Substitutions in a minibinder against a Halomonas acylphosphatase

A tryptophan on a helix of the target, an acylphosphatase from Halomonas, was the most distinctive residue of the site, offering a broad aromatic surface beside the edge of a β-sheet. The binder had 79 residues, arranged as a proline-rich tail, a strand and two helices. Every structure and outcome here was computed rather than measured, so effects on binding are at best plausible predictions.

Target sequence: MGQYCIRATVSGRVQGVGYRHAVRRQALESELTGYASNLANGDVEVVLCGNRERAERVADWLWQGPPPARVTQVELEEMAWCEYTAFTTD

Starting binder sequence: PPPPPPPPRRARRRRRRYVLSPEGAAILDRINAEYYRLQAEFRRAAGASGSPAERRALRAFEREFHRLRRAILARFLRQ

Backbone model:
């Protein structure tokens, strides 16, 4: 029913601060699949797949992150549906 | 193991880029810091798990900060 997939590229102080782990917790609580991965340029890539309203709520939360994080930019792109079996981090 | 592949792009779908101005970023940072401070105070007052009423109040508090954050983003984002 909620077959929605969105990719977020998050910039700021977002690596080395527990960001990916915190995103995974948010995604699991919202029953989303996908991943959170550090990019070489210092950004974090997040893919959220599942119910649209839940995915949008987590995407809004990406601006907050865990306490050490400081987010200055989020780039969002709606993607074709992709089936992931879990939510993973690298 | 290698990172998962990115999903395929949707055809003819435009990307939305949200970048805060320096002023917006500073305001959001202060709002997030206040959220963490109030959340910690709320949890200290409520104890480990709290009553059902306290859990409802915490969720309402979190929803209110979510609305505030969205209002800040709507005001200070550039597209």
């Amino acid at each position: 029913m909620g077959q929605y997939c969105i990719r977020a590229t998050v910039s700021g102080r977002v690596q080395g601060v527990g960001y990916r782990h915190a995103v995974r917790r948010q995604a699991l609580e919202s029953e989303l699949t996908g991943y959170a991965s550090n990019l070489a340029n210092g950004d974090v890539e997040v893919v959220l797949c599942g119910n649209r309203e839940r995915a949008e709520r987590v995407a809004d939360w990406l601006w907050q992150g865990p306490p050490p994080a400081r987010v200055t930019q989020v780039e969002l792109e709606e993607m074709a549906w992709c089936e992931y079996t879990a939510f993973t981090t690298d | 193991p290698p990172p998962p592949p990115p999903p395929p792009r949707r055809a003819r779908r435009r990307r939305r880029r949200y970048v805060l101005s320096p002023e917006g970023a500073a305001i959001l940072d202060r709002i997030n810091a206040e959220y963490y401070r109030l959340q910690a105070e709320f949890r200290r007052a409520a104890g480990a798990s709290g009553s059902p009423a306290e859990r409802r109040a915490l969720r309402a508090f979190e929803r209110e900060f979510h609305r505030l954050r969205r209002a800040i983003l709507a005001r200070f984002l550039r597209q």

In the starting model, the binder's Y18, L20, L28, L73 and L77 surrounded that tryptophan, W63. The binder strand paired with the target's T72, V74 and L76 through backbone hydrogen bonds, with arginines lying over nearby glutamates. Each design was made from the running best and compared with it.

The first design combined R9Q and R70V. In the binder, R9 had grazed the target's M79 and A80, and R70 had formed a salt bridge with the target's D60. The ranking was essentially unchanged, and neither substitution was kept. Q9 made a backbone hydrogen bond with A80, while V70 had no lasting partner and the binder's R69 lost its bond to the D60 backbone. The salt bridge was perhaps dispensable, or its loss offset.

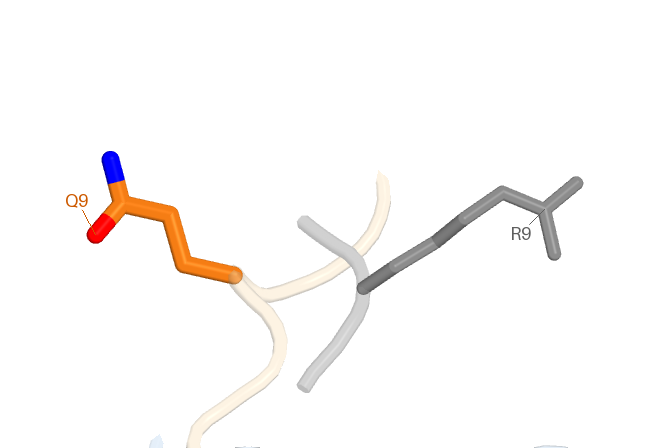
R9Q, with the old side chain gray and the new one orange; target residues, blue in the close-ups, are too distant to appear here. Dashes in these pictures mark polar contacts in a single prediction; the text follows the consensus of the predictions, so the two can differ.

Next came P4F and Y36S. The tail's P4 had no regular partner, whereas Y36, on the first helix, lay against the target's Q64, P66 and P67 and hydrogen-bonded to the G65 backbone. This design ranked lower and could not be placed reliably on the target. Serine probably could not replace a ring resting against prolines, although the substitutions were not separated.

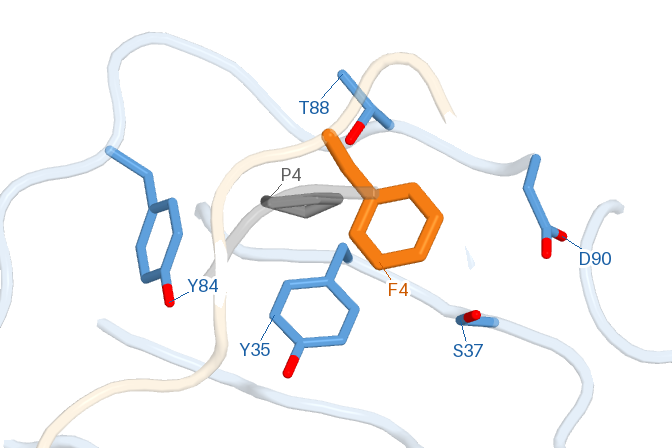
P4F beside the target's Y35, Y84, T88 and D90.

P8I and Y36L changed a tail proline that brushed the target's M79 and A80, along with the same tyrosine. The pair ranked lower, with an uncertain binding position. Leucine is hydrophobic but lacks tyrosine's flat ring and hydroxyl, which may have mattered.

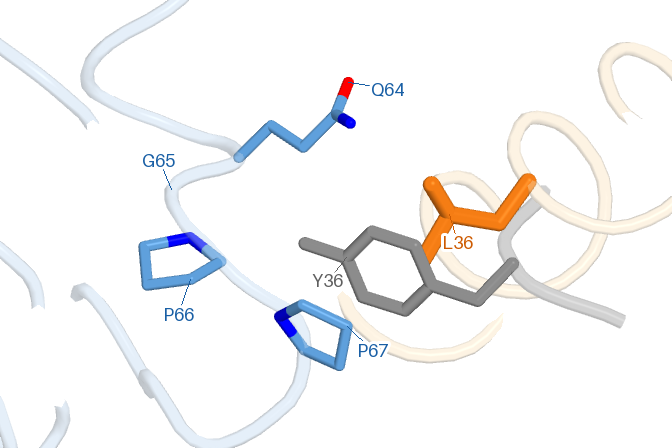
Y36L beside the target's Q64, G65, P66 and P67.

R9E reversed a charge near the target's M79 and A80, while N32Q lengthened a residue that bonded to the W63 backbone and leaned on Q64. The result ranked lower and gave no dependable arrangement. An extra methylene could have misplaced the amide, or the new glutamate could have been repelled by this acidic region.

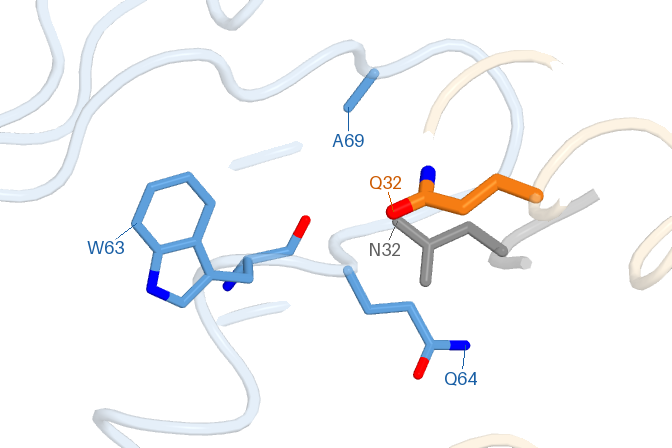
N32Q near the target's W63, Q64 and A69.

Y18W and L28V both altered residues touching the target's W63, with Y18 also contacting L76 and pairing with the V74 backbone. Together they ranked lower, and the modelled complex became uncertain. Enlarging one side chain and shortening another may have spoiled the fit around the tryptophan.

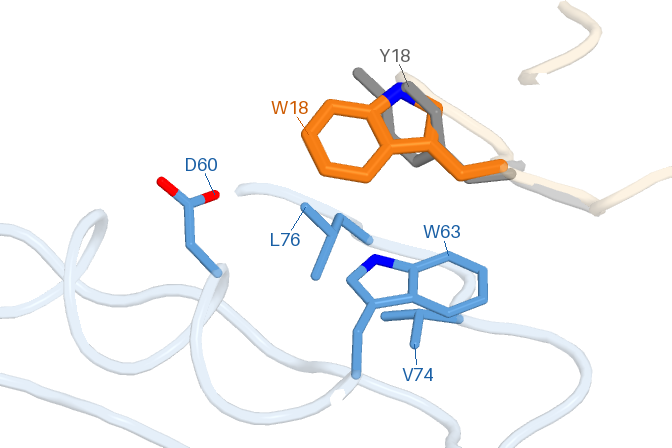
Y18W among the target's D60, W63, V74 and L76.

The following design carried L20A and A26D. L20 had rested on the target's W63 and paired with the T72 backbone, while A26 had no persistent contact. It ranked higher and became the running best. A20 kept the backbone bond and touched both W63 and T72, D26 had no settled partner, and the binder's R69 lost its bond to the D60 backbone. These contacts did not explain the gain.

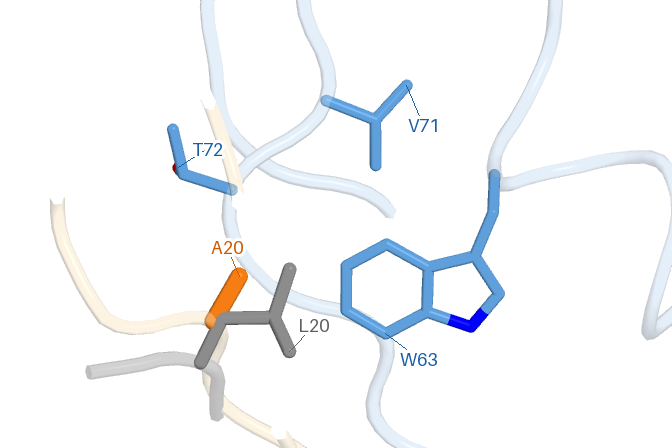
L20A beside the target's W63, V71 and T72.

R14G removed a strand side chain that skimmed the target's L76, E77 and E78, and Y36S removed the ring lying along Q64 to P67. The design ranked lower, without a trustworthy placement. Glycine may have loosened the strand, but the recurrence of Y36 in lower-ranked pairs suggested that the tyrosine mattered.

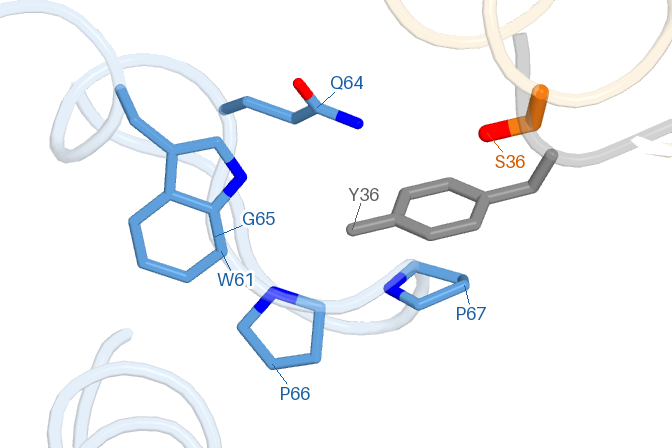
Y36S facing the target's Q64, G65, P66 and P67.

R13L and L28N replaced an arginine lying against the target's E78 and a leucine against W63. This combination ranked far lower, and its position was unresolved. A polar amide would be poorly suited to the hydrophobic cluster, though losing a positive charge near glutamates could also have contributed.

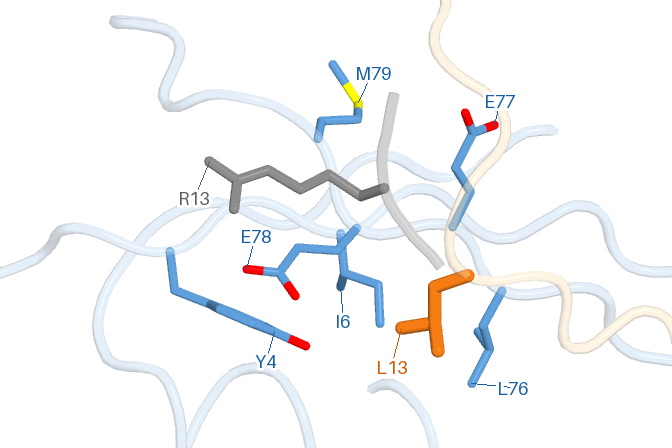
R13L, overlaid on the earlier pose, near the target's L76, E77, E78 and M79.

R9Q returned with R14K. R9 now had no consistent partner, and R14 only skimmed the target's L76 to E78. The ranking held about level, so the running best stayed. Q9 brushed M79 and A80, and K14 made a backbone hydrogen bond with E78. Both positions seemed to tolerate mild polar exchanges.

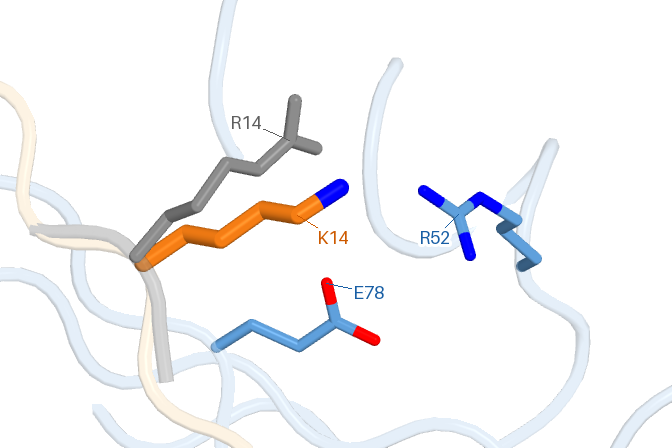
R14K with the target's R52 and E78.

P4F was then made alone, at the tail proline that lacked a regular partner. It ranked higher and was carried forward. F4 lay against the target's T88, and more of the tail engaged: P5 bonded through the backbone to the target's Y84, P7 met V47, and P8 paired with the A80 backbone. The ring apparently anchored the tail, which also pointed to Y36S as the liability in their earlier pairing.

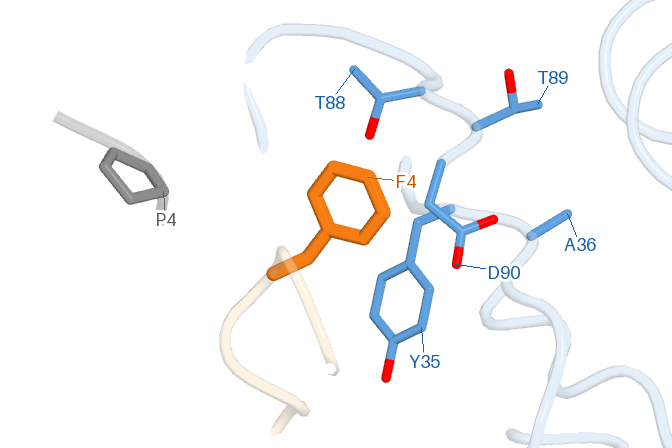
P4F near the target's Y35, T88, T89 and D90.

R10E reversed the charge of a tail arginine that lay along the target's E78, M79 and A80 and formed a salt bridge with E78. On its own, it ranked lower. E10 retained only the A80 contact, although the binder's P7 gained one with Y84. Exchanging attraction to E78 for repulsion was the likely cost.

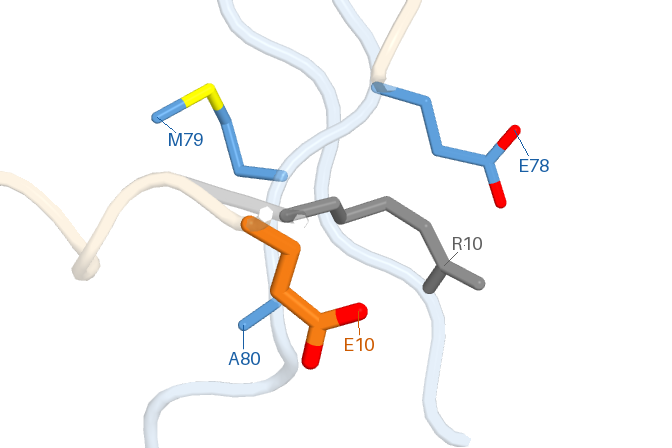
R10E beside the target's E78, M79 and A80.

P6L and A20R changed a proline in light contact with the target's Y35 and Y84, and the alanine paired with T72. The design ranked far lower, and no reliable complex emerged. A long, charged side chain probably suited the hydrophobic space beside W63 poorly, though the tail may also have been disturbed.

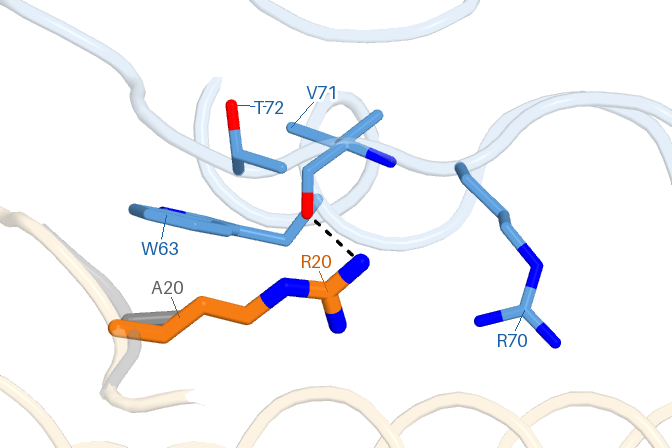
A20R near the target's W63, R70, V71 and T72.

R17E and N32H replaced an arginine lying across the target's Q73 and E75 and the asparagine bonded to the W63 backbone. These ranked far lower, leaving the binding mode in doubt. Glutamate would be expected to repel E75, and histidine might not reproduce the amide's bond; either could have been responsible.

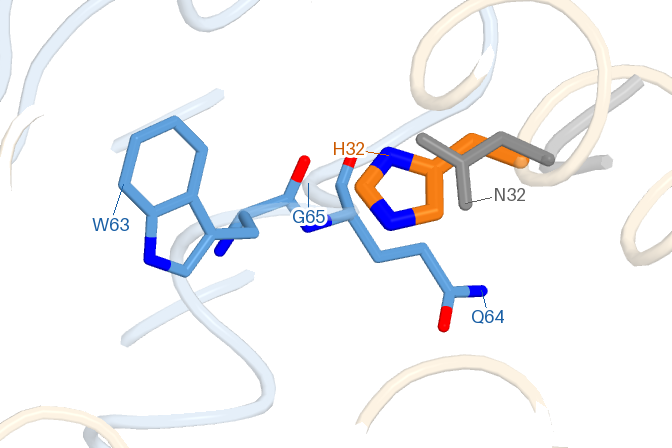
N32H, overlaid on the earlier pose, beside the target's W63, Q64 and G65.

P6A was paired with D29I. P6 had brushed the target's Y35 and Y84, and D29 had formed a salt bridge with the target's R70. The pair ranked lower. I29 still touched that arginine, and the binder's R14 and A20 gained contacts with E78 and W63. However, A6 had no partner, and the tail lost its links to Y84, V47 and the A80 backbone. Proline's rigidity may have been holding the tail in place.

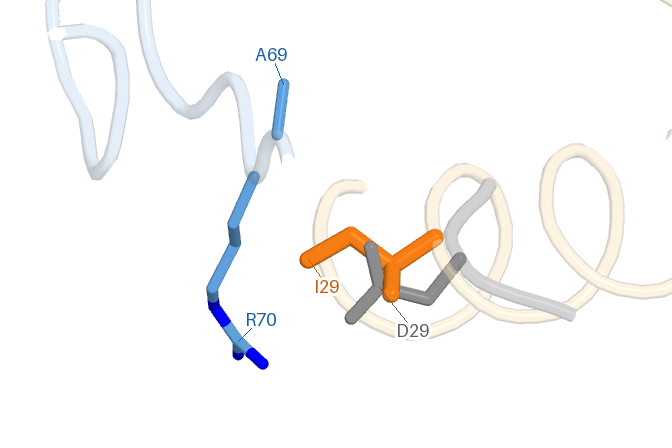
D29I beside the target's A69 and R70.

P8Q and D26S altered the proline paired with the target's A80 and an aspartate that by now formed a salt bridge with the target's R70. The outcome ranked far lower. Q8 merely grazed M79 and A80, and S26 lost its partner, although the binder's R13 gained contact with E77. Losing the backbone bond, the salt bridge or both plausibly explained the drop.

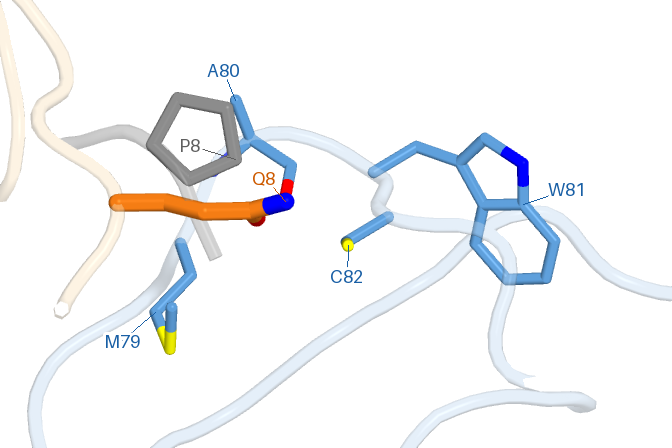
P8Q near the target's M79, A80, W81 and C82.

A20L restored the original leucine where alanine lay against the target's T72, and G24Q replaced a helix glycine with no sustained contact. This ranked higher and became the running best. L20 reached W63 and kept the T72 backbone bond, Q24 found no partner, and D29 lost its salt bridge with the target's R70. Glutamine may have stabilized the helix. Since both directions of the leucine–alanine exchange had accompanied gains, neither residue was clearly superior.

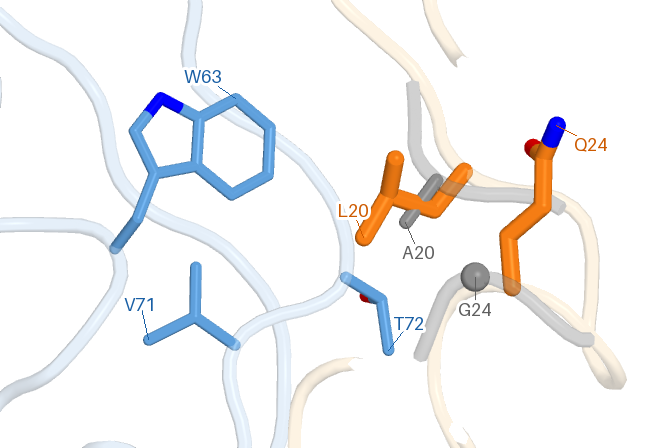
A20L and G24Q, with the target's W63, V71 and T72.

D29F and S49R changed an aspartate now only skimming the target's A69 and R70, and a loop serine without a regular contact. The design ranked higher, and both were kept. F29 lay against A69 and R70, while the binder's P22 gained a backbone bond to that arginine and A25 met T72. R49 had no steady partner. The flat ring probably helped seat the helix, although its effect was not isolated.

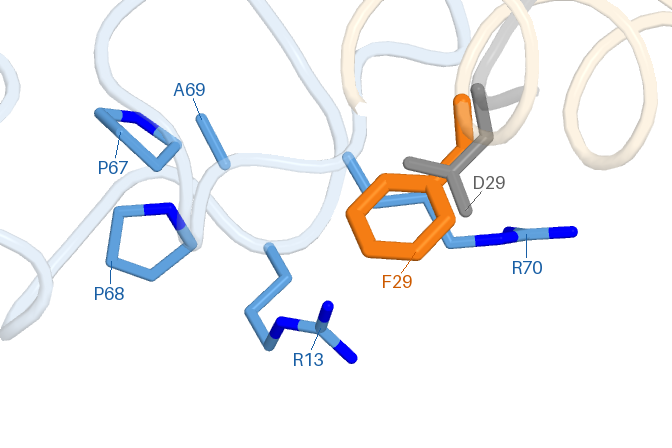
D29F beside the target's P67, P68, A69 and R70.

P3V and Y18W replaced an unengaged tail proline and the tyrosine touching the target's W63 and L76. They ranked lower. V3 remained unengaged, and W18 reproduced the tyrosine's contacts. The tail shifted, with P7 leaving the target's V47 and M79, P6 taking over the Y84 bond, and P5 meeting the target's Y35 and Y84. Either that shift or the larger ring could have been responsible.

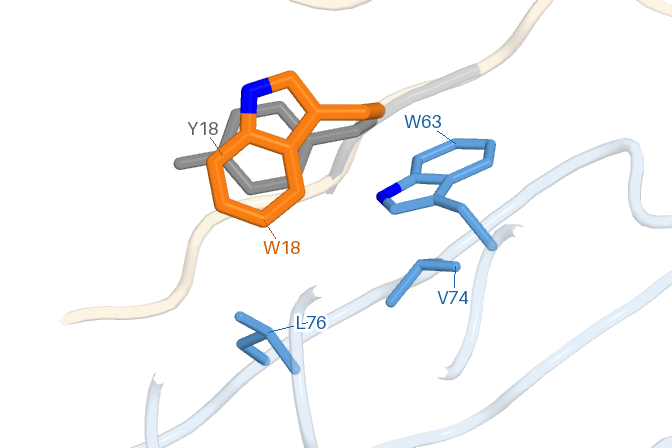
Y18W with the target's W63, V74 and L76.

Y18W was also combined with R70H, changing the same tyrosine and the binder arginine bridged to the target's D60. This too ranked lower. W18 again kept its contacts, H70 hardly reached D60, and the binder's R9 lost a salt bridge with E77. Because R70V had been tolerated, the tryptophan was the likelier cause, though its contacts did not show why.

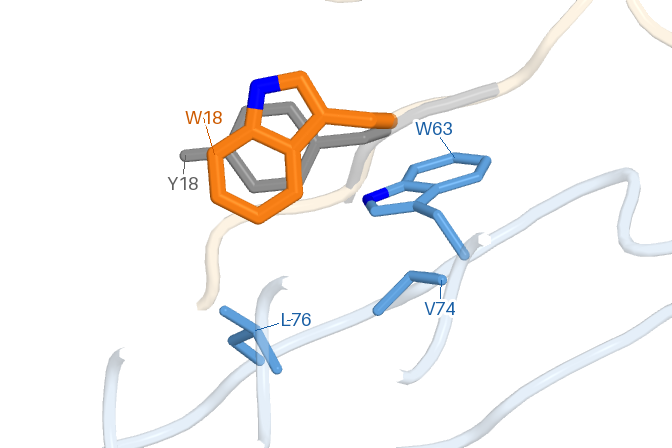
Y18W, from the design with R70H, beside the target's W63, V74 and L76.

The best design overall was the one that introduced D29F and S49R. It also carried P4F, G24Q and A26D, with L20 restored, and ranked far higher than the start, with a confidently predicted interface.

Final binder sequence: PPPFPPPPRRARRRRRRYVLSPEQADILFRINAEYYRLQAEFRRAAGARGSPAERRALRAFEREFHRLRRAILARFLRQ

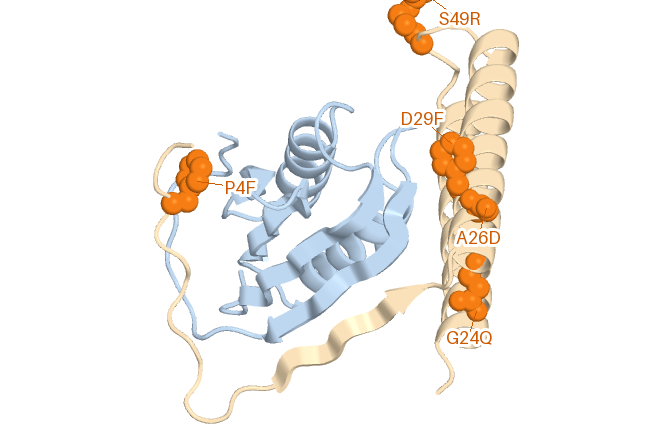
The final complex, with the target pale blue, the binder pale orange and side chains differing from the start as orange spheres.

The predictions favored a binder that surrounded the target's W63 with hydrophobic side chains, namely Y18, L20, L28, L73 and L77, while pairing its strand with the target's T72, V74 and L76. They favored retaining the binder's N32 at the W63 backbone and Y36 along the target's Q64 to P67, with binder D26 and F29 meeting the target's R70. The target's E75, E77 and E78 suited arginines, most clearly binder R10. In the tail, F4 beside the target's T88 had the most direct support, with prolines apparently keeping the chain in register.

The predictions argued against acidic residues facing the glutamates, tryptophan at binder position 18, arginine at 20, smaller or polar residues at 28, larger ones at 32, and loss of Y36, P6 or P8. Apart from R10E, these cautions rested on paired substitutions and remained inferences.